Editing a minibinder against a DUF2384 domain-containing protein

The target, from a Herbaspirillum DUF2384 domain-containing protein, had this sequence: MQNPKFETAPIFANNVSGFLAFLRIDEESTIISPRRFSLALSIDVRTLAADAAIHQNTILHAPASESVQRHLRDSLRIIRASIDISGHVEKSIFWYKNSHIPLFDYMTAQTLVSKGRTDDLMRYLQSLDIGFTG

The starting binder, 82 residues long, had this sequence: MTEREKDLKELRKLLKRQLFMVGLPKEKAEKVAEKYIKNITDEQLKKFRKFKKPMKKQVKAQKEFFKKTGKTELLKEFEELA

Backbone model:
């Protein structure tokens, strides 16, 4: 039995496939684990619930429910898109949680996903990737 | 230098750094930031004045992140955007 206080997410760096595999509830599933997602982002269940506008009990007792999974998929879409630009998992997680985006009224990516603006943010990130050559 | 000119200079620096954090190369971050500044509205500048302090705190946090994770090359590039 592992000591829970030592359970943390690994450092993924440029290992995007390792990051995505870590998030799955098990090796044979496409279901994203809310617990592992929270570990990777260094957030607690209260924060995840607030971001998703879902009761904590739904996250805890029905992690595979569509409402929970929709939020996790939307969040992961943005984080993956950022990793595609940055090449670094932890840098993209830091950006997702903390970086104010002037074009979106200084909201963070995390806030934009919470507000249902995921598609708008995806278009923004895609515009940055396409314009690399300037 | 007018207050508007000071604010735009500061916003340019902070915007380049935000664009670098999402992953843009330094040259592209500068081009995107200049386009935003060129087309900025009075409403957008007023919003920046409200968020100037949080943005400056974010720069400090970003530097500490690079230091704590040993990303010396990224820190060097980040500081060159000043």
């Amino acid at each position: 039995m592992q000591n829970p206080k030592f359970e943390t997410a690994p450092i993924f760096a440029n290992n995007v496939s390792g990051f995505l595999a870590f998030l799955r509830i098990d090796e044979e599933s496409t279901i994203i684990s809310p617990r592992r997602f929270s570990l990777a982002l260094s957030i607690d269940v209260r924060t995840l619930a607030a971001d998703a506008a879902i009761h904590q009990n739904t996250i805890l007792h029905a992690p595979a429910s569509e409402s929970v999974q929709r939020h996790l998929r939307d969040s992961l879409r943005i984080i993956r898109a950022s990793i595609d630009i940055s090449g670094h998992v932890e840098k993209s997680i830091f950006w997702y949680k903390n970086s104010h985006i002037p074009l979106f009224d200084y909201m963070t990516a995390q806030t934009l996903v919470s507000k249902g603006r995921t598609d708008d943010l995806m278009r923004y990130l895609q515009s940055l990737d396409i314009g690399f050559t300037g | 230098m007018t207050e508007r000119e000071k604010d735009l200079k500061e916003l340019r620096k902070l915007l380049k750094r935000q664009l670098f954090m999402v992953g843009l190369p330094k040259e592209k971050a500068e081009k995107v930031a200049e386009k935003y500044i060129k087309n900025i509205t009075d409403e957008q500048l007023k919003k920046f004045r409200k968020f100037k302090k949080p943005m400056k705190k974010q720069v400090k946090a970003q530097k500490e992140f690079f230091k704590k994770t040993g990303k010396t090359e990224l820190l060097k590039e980040f500081e060159e955007l000043a």

The site on the target combined a helical face bearing Lys91, Phe94 and Trp95, a loop running from Ser99 to Tyr106, and a nonpolar patch around Leu128. Structures and binding outcomes were all computed, and none was measured. Each mutant was compared with the reference, the best design up to that point. Residues below belong to the binder unless identified as the target's.

Methionine in place of Phe20, with alanine in place of Lys31, was predicted to impair binding. Phe20, in the first helix, had made a backbone hydrogen bond to target Lys91, which methionine lost. Position 31, in the second helix, had no lasting contact either way. Since methionine has the same backbone, the ring may have helped to position it.

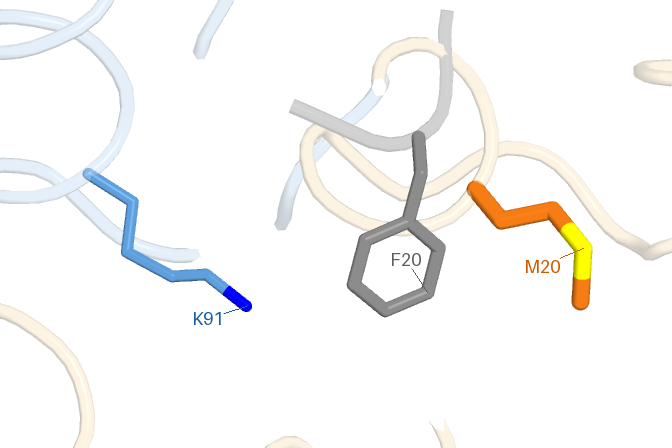
Methionine in place of Phe20 near target Lys91, with the old side chain gray, the new one orange and the target's residues blue. Here and below, any dashes link polar atoms that lie close in one sampled model; only those that persist from model to model count as bonds in the text.

Serine in place of Lys31 and valine in place of Tyr36, both in the second helix, scored far below the reference. Position 31 stayed off the interface, valine still lay against target Leu103, and Gln58 gained a hydrogen bond to target Ser99. The contacts did not explain the loss, although both new residues are relatively poor helix formers.

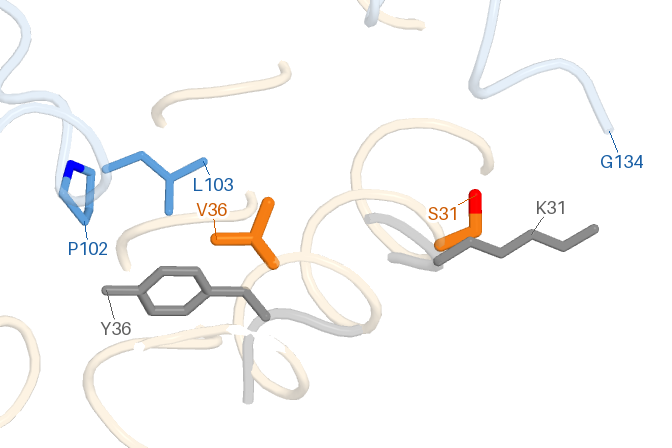
Valine in place of Tyr36 and serine in place of Lys31, with target Pro102 and Leu103.

A mutant with valine in place of Gln18 and glutamine in place of Leu19 was predicted to bind far worse. In the first helix, position 18 lost its packing against target Pro102, while position 19 traded contact with target Leu128 for a hydrogen bond to target Tyr124. The polar bond probably compensated poorly for the lost packing.

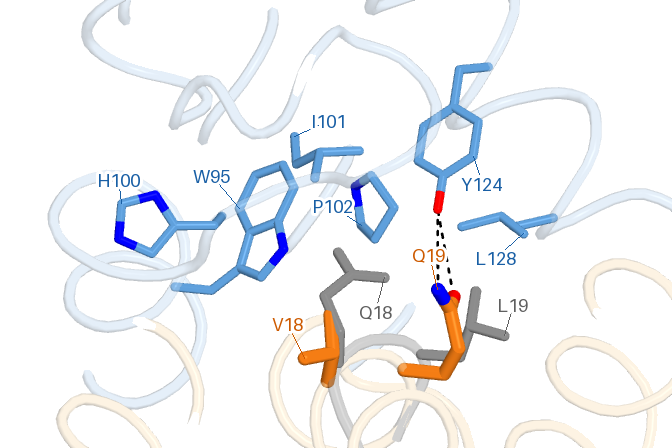
Valine in place of Gln18 and glutamine in place of Leu19, with target Pro102, Tyr124 and Leu128.

Asparagine in place of both Gln58 and Gln62, in the third helix, scored below the reference. The shorter amides kept their neighbors, and Asn58 added hydrogen bonds to target His100 and the backbone of target Asn98. Tyr36, however, lost contact with target Leu103. Extra hydrogen bonds did not guarantee a better prediction.

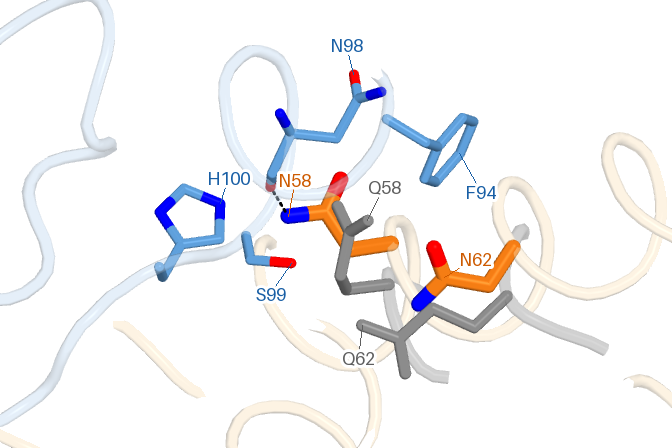
Asparagine in place of Gln58 and Gln62, with target Phe94, Asn98 and His100.

Asparagine in place of Phe51, with leucine in place of Lys71, was predicted to improve binding. Asn51, in the third helix, rested on target Tyr106 as the ring had. Lys71, in a loop, had lacked a steady partner, whereas leucine met target His88. Elsewhere, Met55 reached target Pro102 and Lys28 bonded to the backbone of target Leu128. The broader interface may explain the gain, though neither edit was tested alone. Both were carried forward.

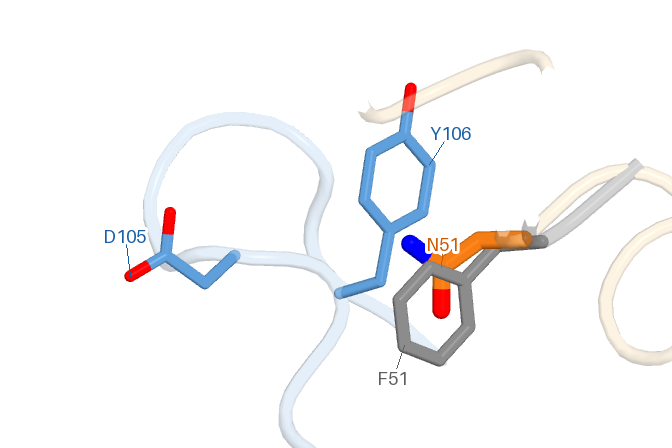
Asparagine in place of Phe51, with target Asp105 and Tyr106.

Leucine in place of both Gly23 and Asn51 scored far below the new reference. Gly23 had occupied a loop close to target Ile85, Ser86 and Lys91, and Asn51 had contacted target Tyr106. The mutant could not be placed reliably on the target. The loop may need glycine's small size or backbone freedom, but the edit at position 51 could also have contributed.

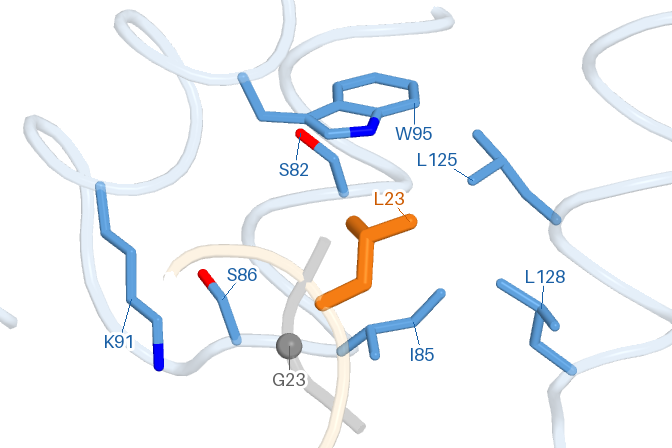
Leucine in place of Gly23, with target Ile85, Ser86 and Lys91.

With arginine in place of Gln18 and histidine in place of Tyr36, the design was expected to be a much weaker binder. Gln18 had lain against target Ile101 and Pro102, and Tyr36 against target Leu103. No dependable bound arrangement emerged, perhaps because this nonpolar stretch suited the more polar replacements poorly.

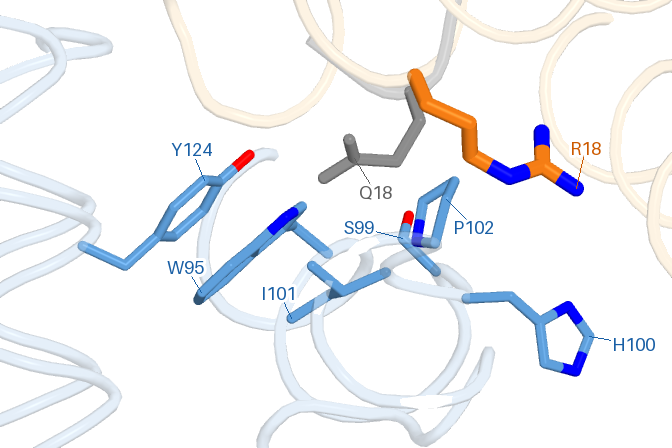
Arginine in place of Gln18, with target His100, Ile101 and Pro102.

Glutamine in place of Phe48 and arginine in place of Ala61, both in the third helix, were together predicted to be harmless. Arginine hydrogen-bonded to target Asn98, where alanine had only grazed target Phe94. However, position 48 loosened from target Tyr106 and Met55 left target Pro102. Gains and losses apparently balanced, and the reference stood.

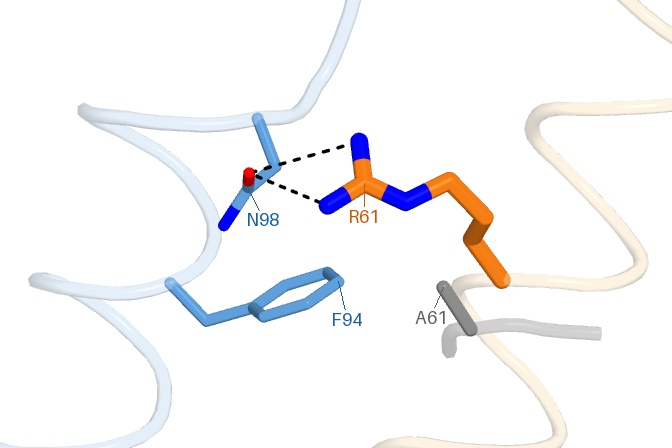
Arginine in place of Ala61, with target Phe94 and Asn98.

Threonine in place of Leu24, with serine in place of Lys28, was predicted to be harmful. Loop position 24 gave up most of its contact with target Leu128. In the second helix, serine touched target Ile130 but lost lysine's hydrogen bonds to the backbone of target Leu128 and Asp129. Both replacements may have been too short.

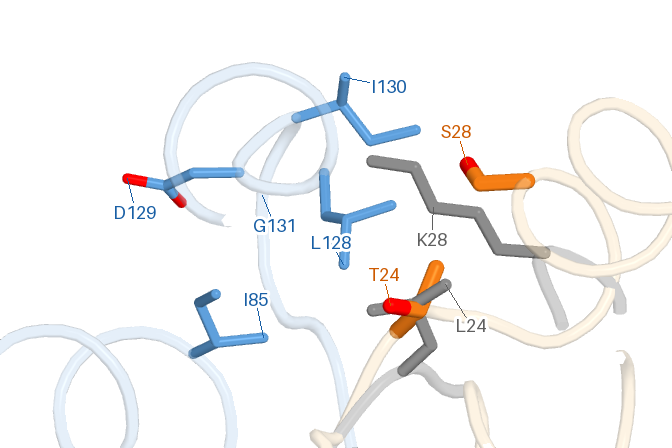
Serine in place of Lys28 and threonine in place of Leu24, with target Leu128, Asp129 and Ile130.

The mutant with serine in place of Gln18 and isoleucine in place of Met21 was predicted to bind worse. Serine only brushed the target loop where glutamine had packed, and position 21, also in the first helix, shifted from target Phe94 to target Trp95. Met55 lost target Pro102 too, so thinner coverage of that loop was a plausible cause.

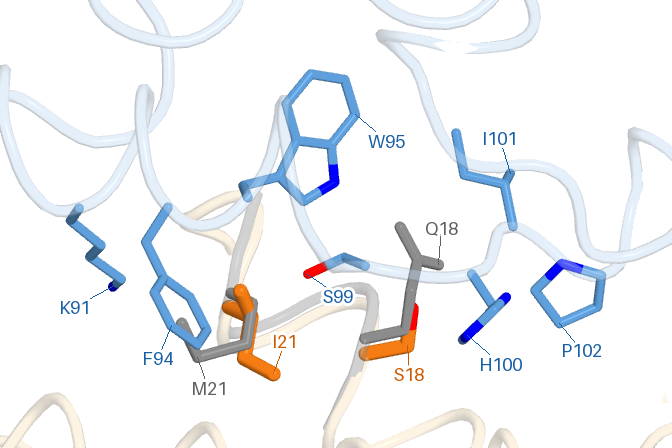
Serine in place of Gln18 and isoleucine in place of Met21, with target Phe94, Trp95 and Pro102.

Histidine in place of Gln58 scored below the reference. It preserved the hydrogen bond to the backbone of target Asn98 and added one to target His100. The contacts offered no clear reason for the decline, but this single edit showed a predicted preference for glutamine over histidine.

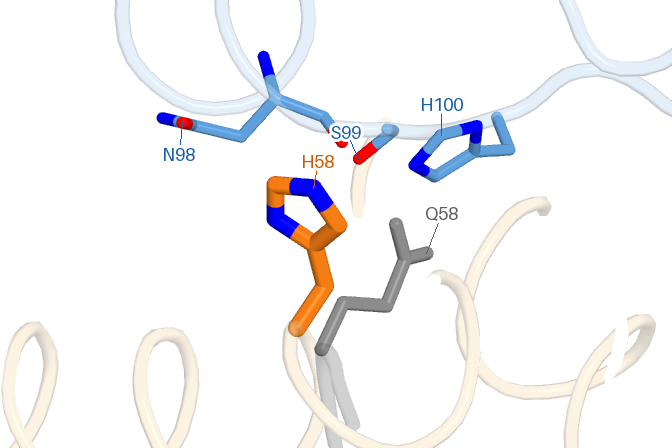
Histidine in place of Gln58, with target Asn98, Ser99 and His100.

Methionine in place of Gln18, with asparagine in place of Gln58, was predicted to impair binding severely. The two glutamines had engaged the target from Asn98 to Pro102. Without them the modelled complex was too uncertain to interpret, and neither edit could be blamed alone.

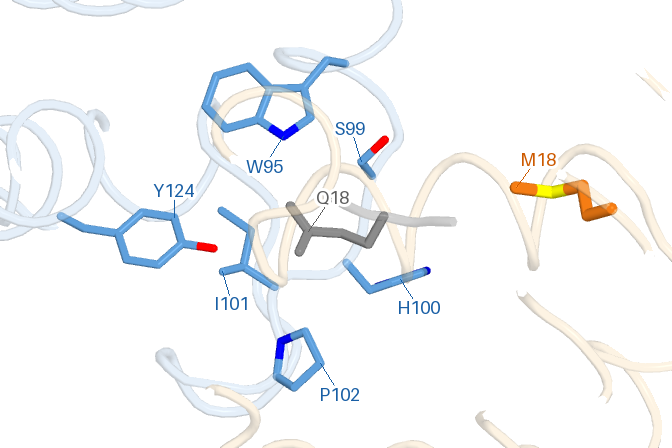
Methionine in place of Gln18, overlaid on the reference's pose, with target His100, Ile101 and Pro102.

Glutamate in place of Leu74, in the fourth helix, was predicted to be helpful. Leucine had scarcely reached target Lys91, whereas glutamate formed a salt bridge with it. Pairing opposite charges was the likely source of the gain, and this mutant became the reference.

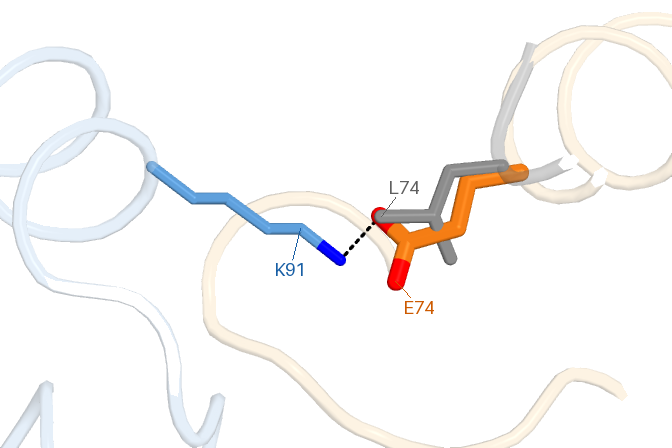
Glutamate in place of Leu74, with target Lys91.

Tyrosine in place of Phe20 scored about level with the reference. The backbone hydrogen bond to target Lys91 survived, suggesting that a similar ring was tolerated. Glu74 lost its salt bridge without evident cost, a caution against leaning on any one modelled contact. The edit was not kept.

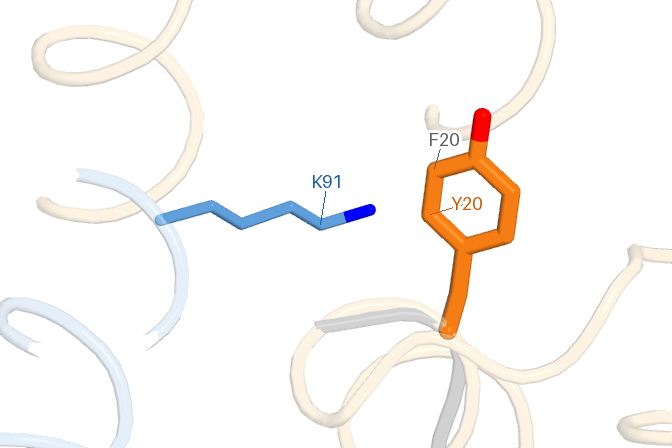
Tyrosine in place of Phe20, with target Lys91.

With glutamate in place of Phe20 and tryptophan in place of Tyr36, the design was predicted to bind far worse. Glutamate retained the backbone bond to target Lys91, and tryptophan pressed more closely on target Pro102 and Leu103. Yet Met55 lost target Pro102 and Leu71 lost target His88. The new charge or the larger ring may have disturbed the overall fit.

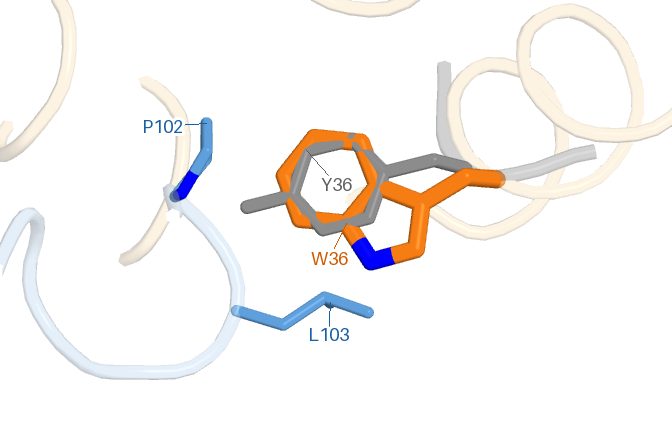
Tryptophan in place of Tyr36, with target Pro102 and Leu103.

Phenylalanine in place of Met21 and leucine in place of Val22, both in the first helix, scored above the reference. Methionine had rested on target Phe94; phenylalanine also covered target Lys91 and Trp95, and took over the backbone hydrogen bond from Phe20. Leucine kept valine's contact with target Trp95 and extended to target Ile85 and Leu125. Elsewhere, Val32 met target Leu128, Gln62 moved from target Phe94 to bond with target Ser99, and Phe48 left target Tyr106. The larger nonpolar pair probably filled the hydrophobic surface more completely. Both edits were carried forward.

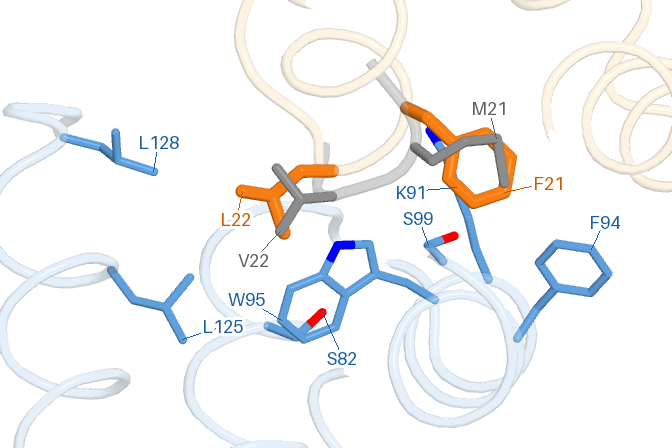
Leucine in place of Val22 and phenylalanine in place of Met21, with target Lys91, Phe94, Trp95 and Leu125.

Tryptophan in place of Lys28 was predicted to leave binding about unchanged. A hydrogen bond to the backbone of target Asp129 gave way to packing against target Ile130 and Phe132. This part of the site seemed to accept either chemistry, and lysine was retained.

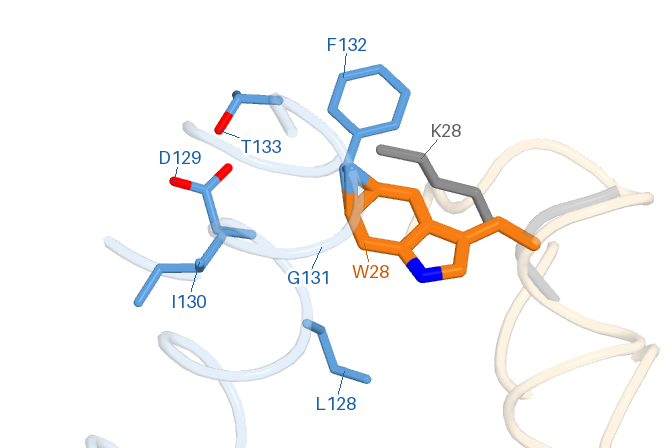
Tryptophan in place of Lys28, with target Asp129, Ile130 and Phe132.

Histidine in place of Gln18, with aspartate in place of Gln62, scored much like the reference. Gln18 by now only skimmed target His100, while histidine bonded to that residue's backbone and lay against target Ile101. Aspartate lost the hydrogen bond to target Ser99. The effects may have cancelled, and neither edit was adopted.

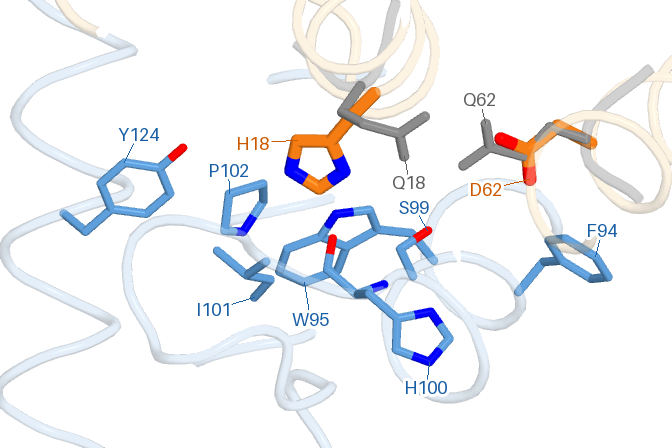
Histidine in place of Gln18 and aspartate in place of Gln62, with target Ser99, His100 and Ile101.

Lysine in place of Leu22, with serine in place of Leu24, was expected to give a far weaker binder. Lysine still lay along target Trp95 and Leu125 but lost target Ile85, and serine no longer reached target Leu128. Placing a charge among nonpolar residues while removing nearby packing was probably costly. The reference stood.

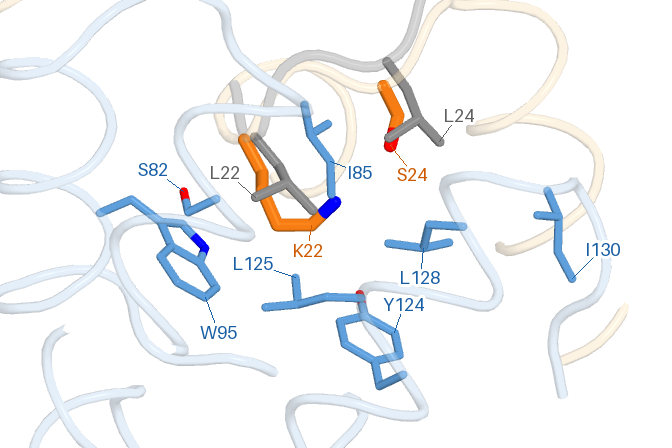
Lysine in place of Leu22 and serine in place of Leu24, with target Ile85, Trp95, Leu125 and Leu128.

The best design overall carried five new residues: Phe21, Leu22, Asn51, Leu71 and Glu74. It was predicted to bind far better than the starting binder, with a confidently modelled interface.

Its sequence was: MTEREKDLKELRKLLKRQLFFLGLPKEKAEKVAEKYIKNITDEQLKKFRKNKKPMKKQVKAQKEFFKKTGLTEELKEFEELA

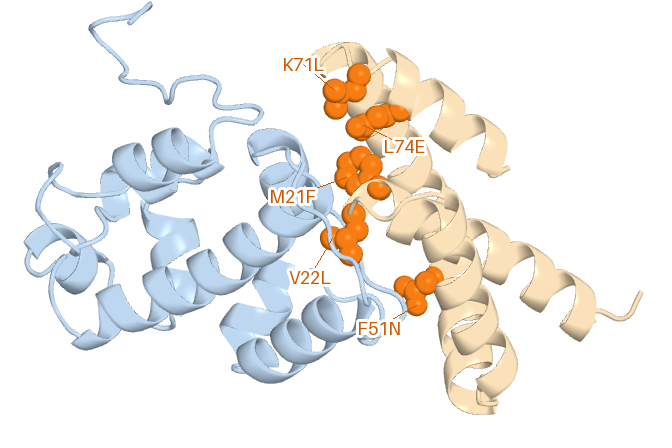
The whole final complex, with the target pale blue, the binder pale orange and the side chains that differ from the start as orange spheres.

The predictions favored large nonpolar side chains at binder positions 21, 22 and 24, covering target Ile85, Phe94, Trp95, Leu125 and Leu128, and an acidic residue at 74 facing target Lys91. Phe65 and Phe66 also packed around that lysine, though neither was varied. Leucine at 71 beside target His88 was favored together with asparagine at 51, so target Tyr106 did not demand an aromatic partner there. Along the target's loop, the best design kept Leu15, Tyr36 and Met55 for packing and glutamines at 58 and 62 for hydrogen bonds, while position 28 accepted lysine or tryptophan.

The predictions disfavored histidine at 58. On the less certain evidence of paired edits, they also argued against shortening Gln58, placing polar residues at 19, 22 or 24, removing the ring at 20, enlarging Gly23, and replacing Tyr36. At position 18, only histidine among the replacements tried appeared in a mutant with no predicted loss.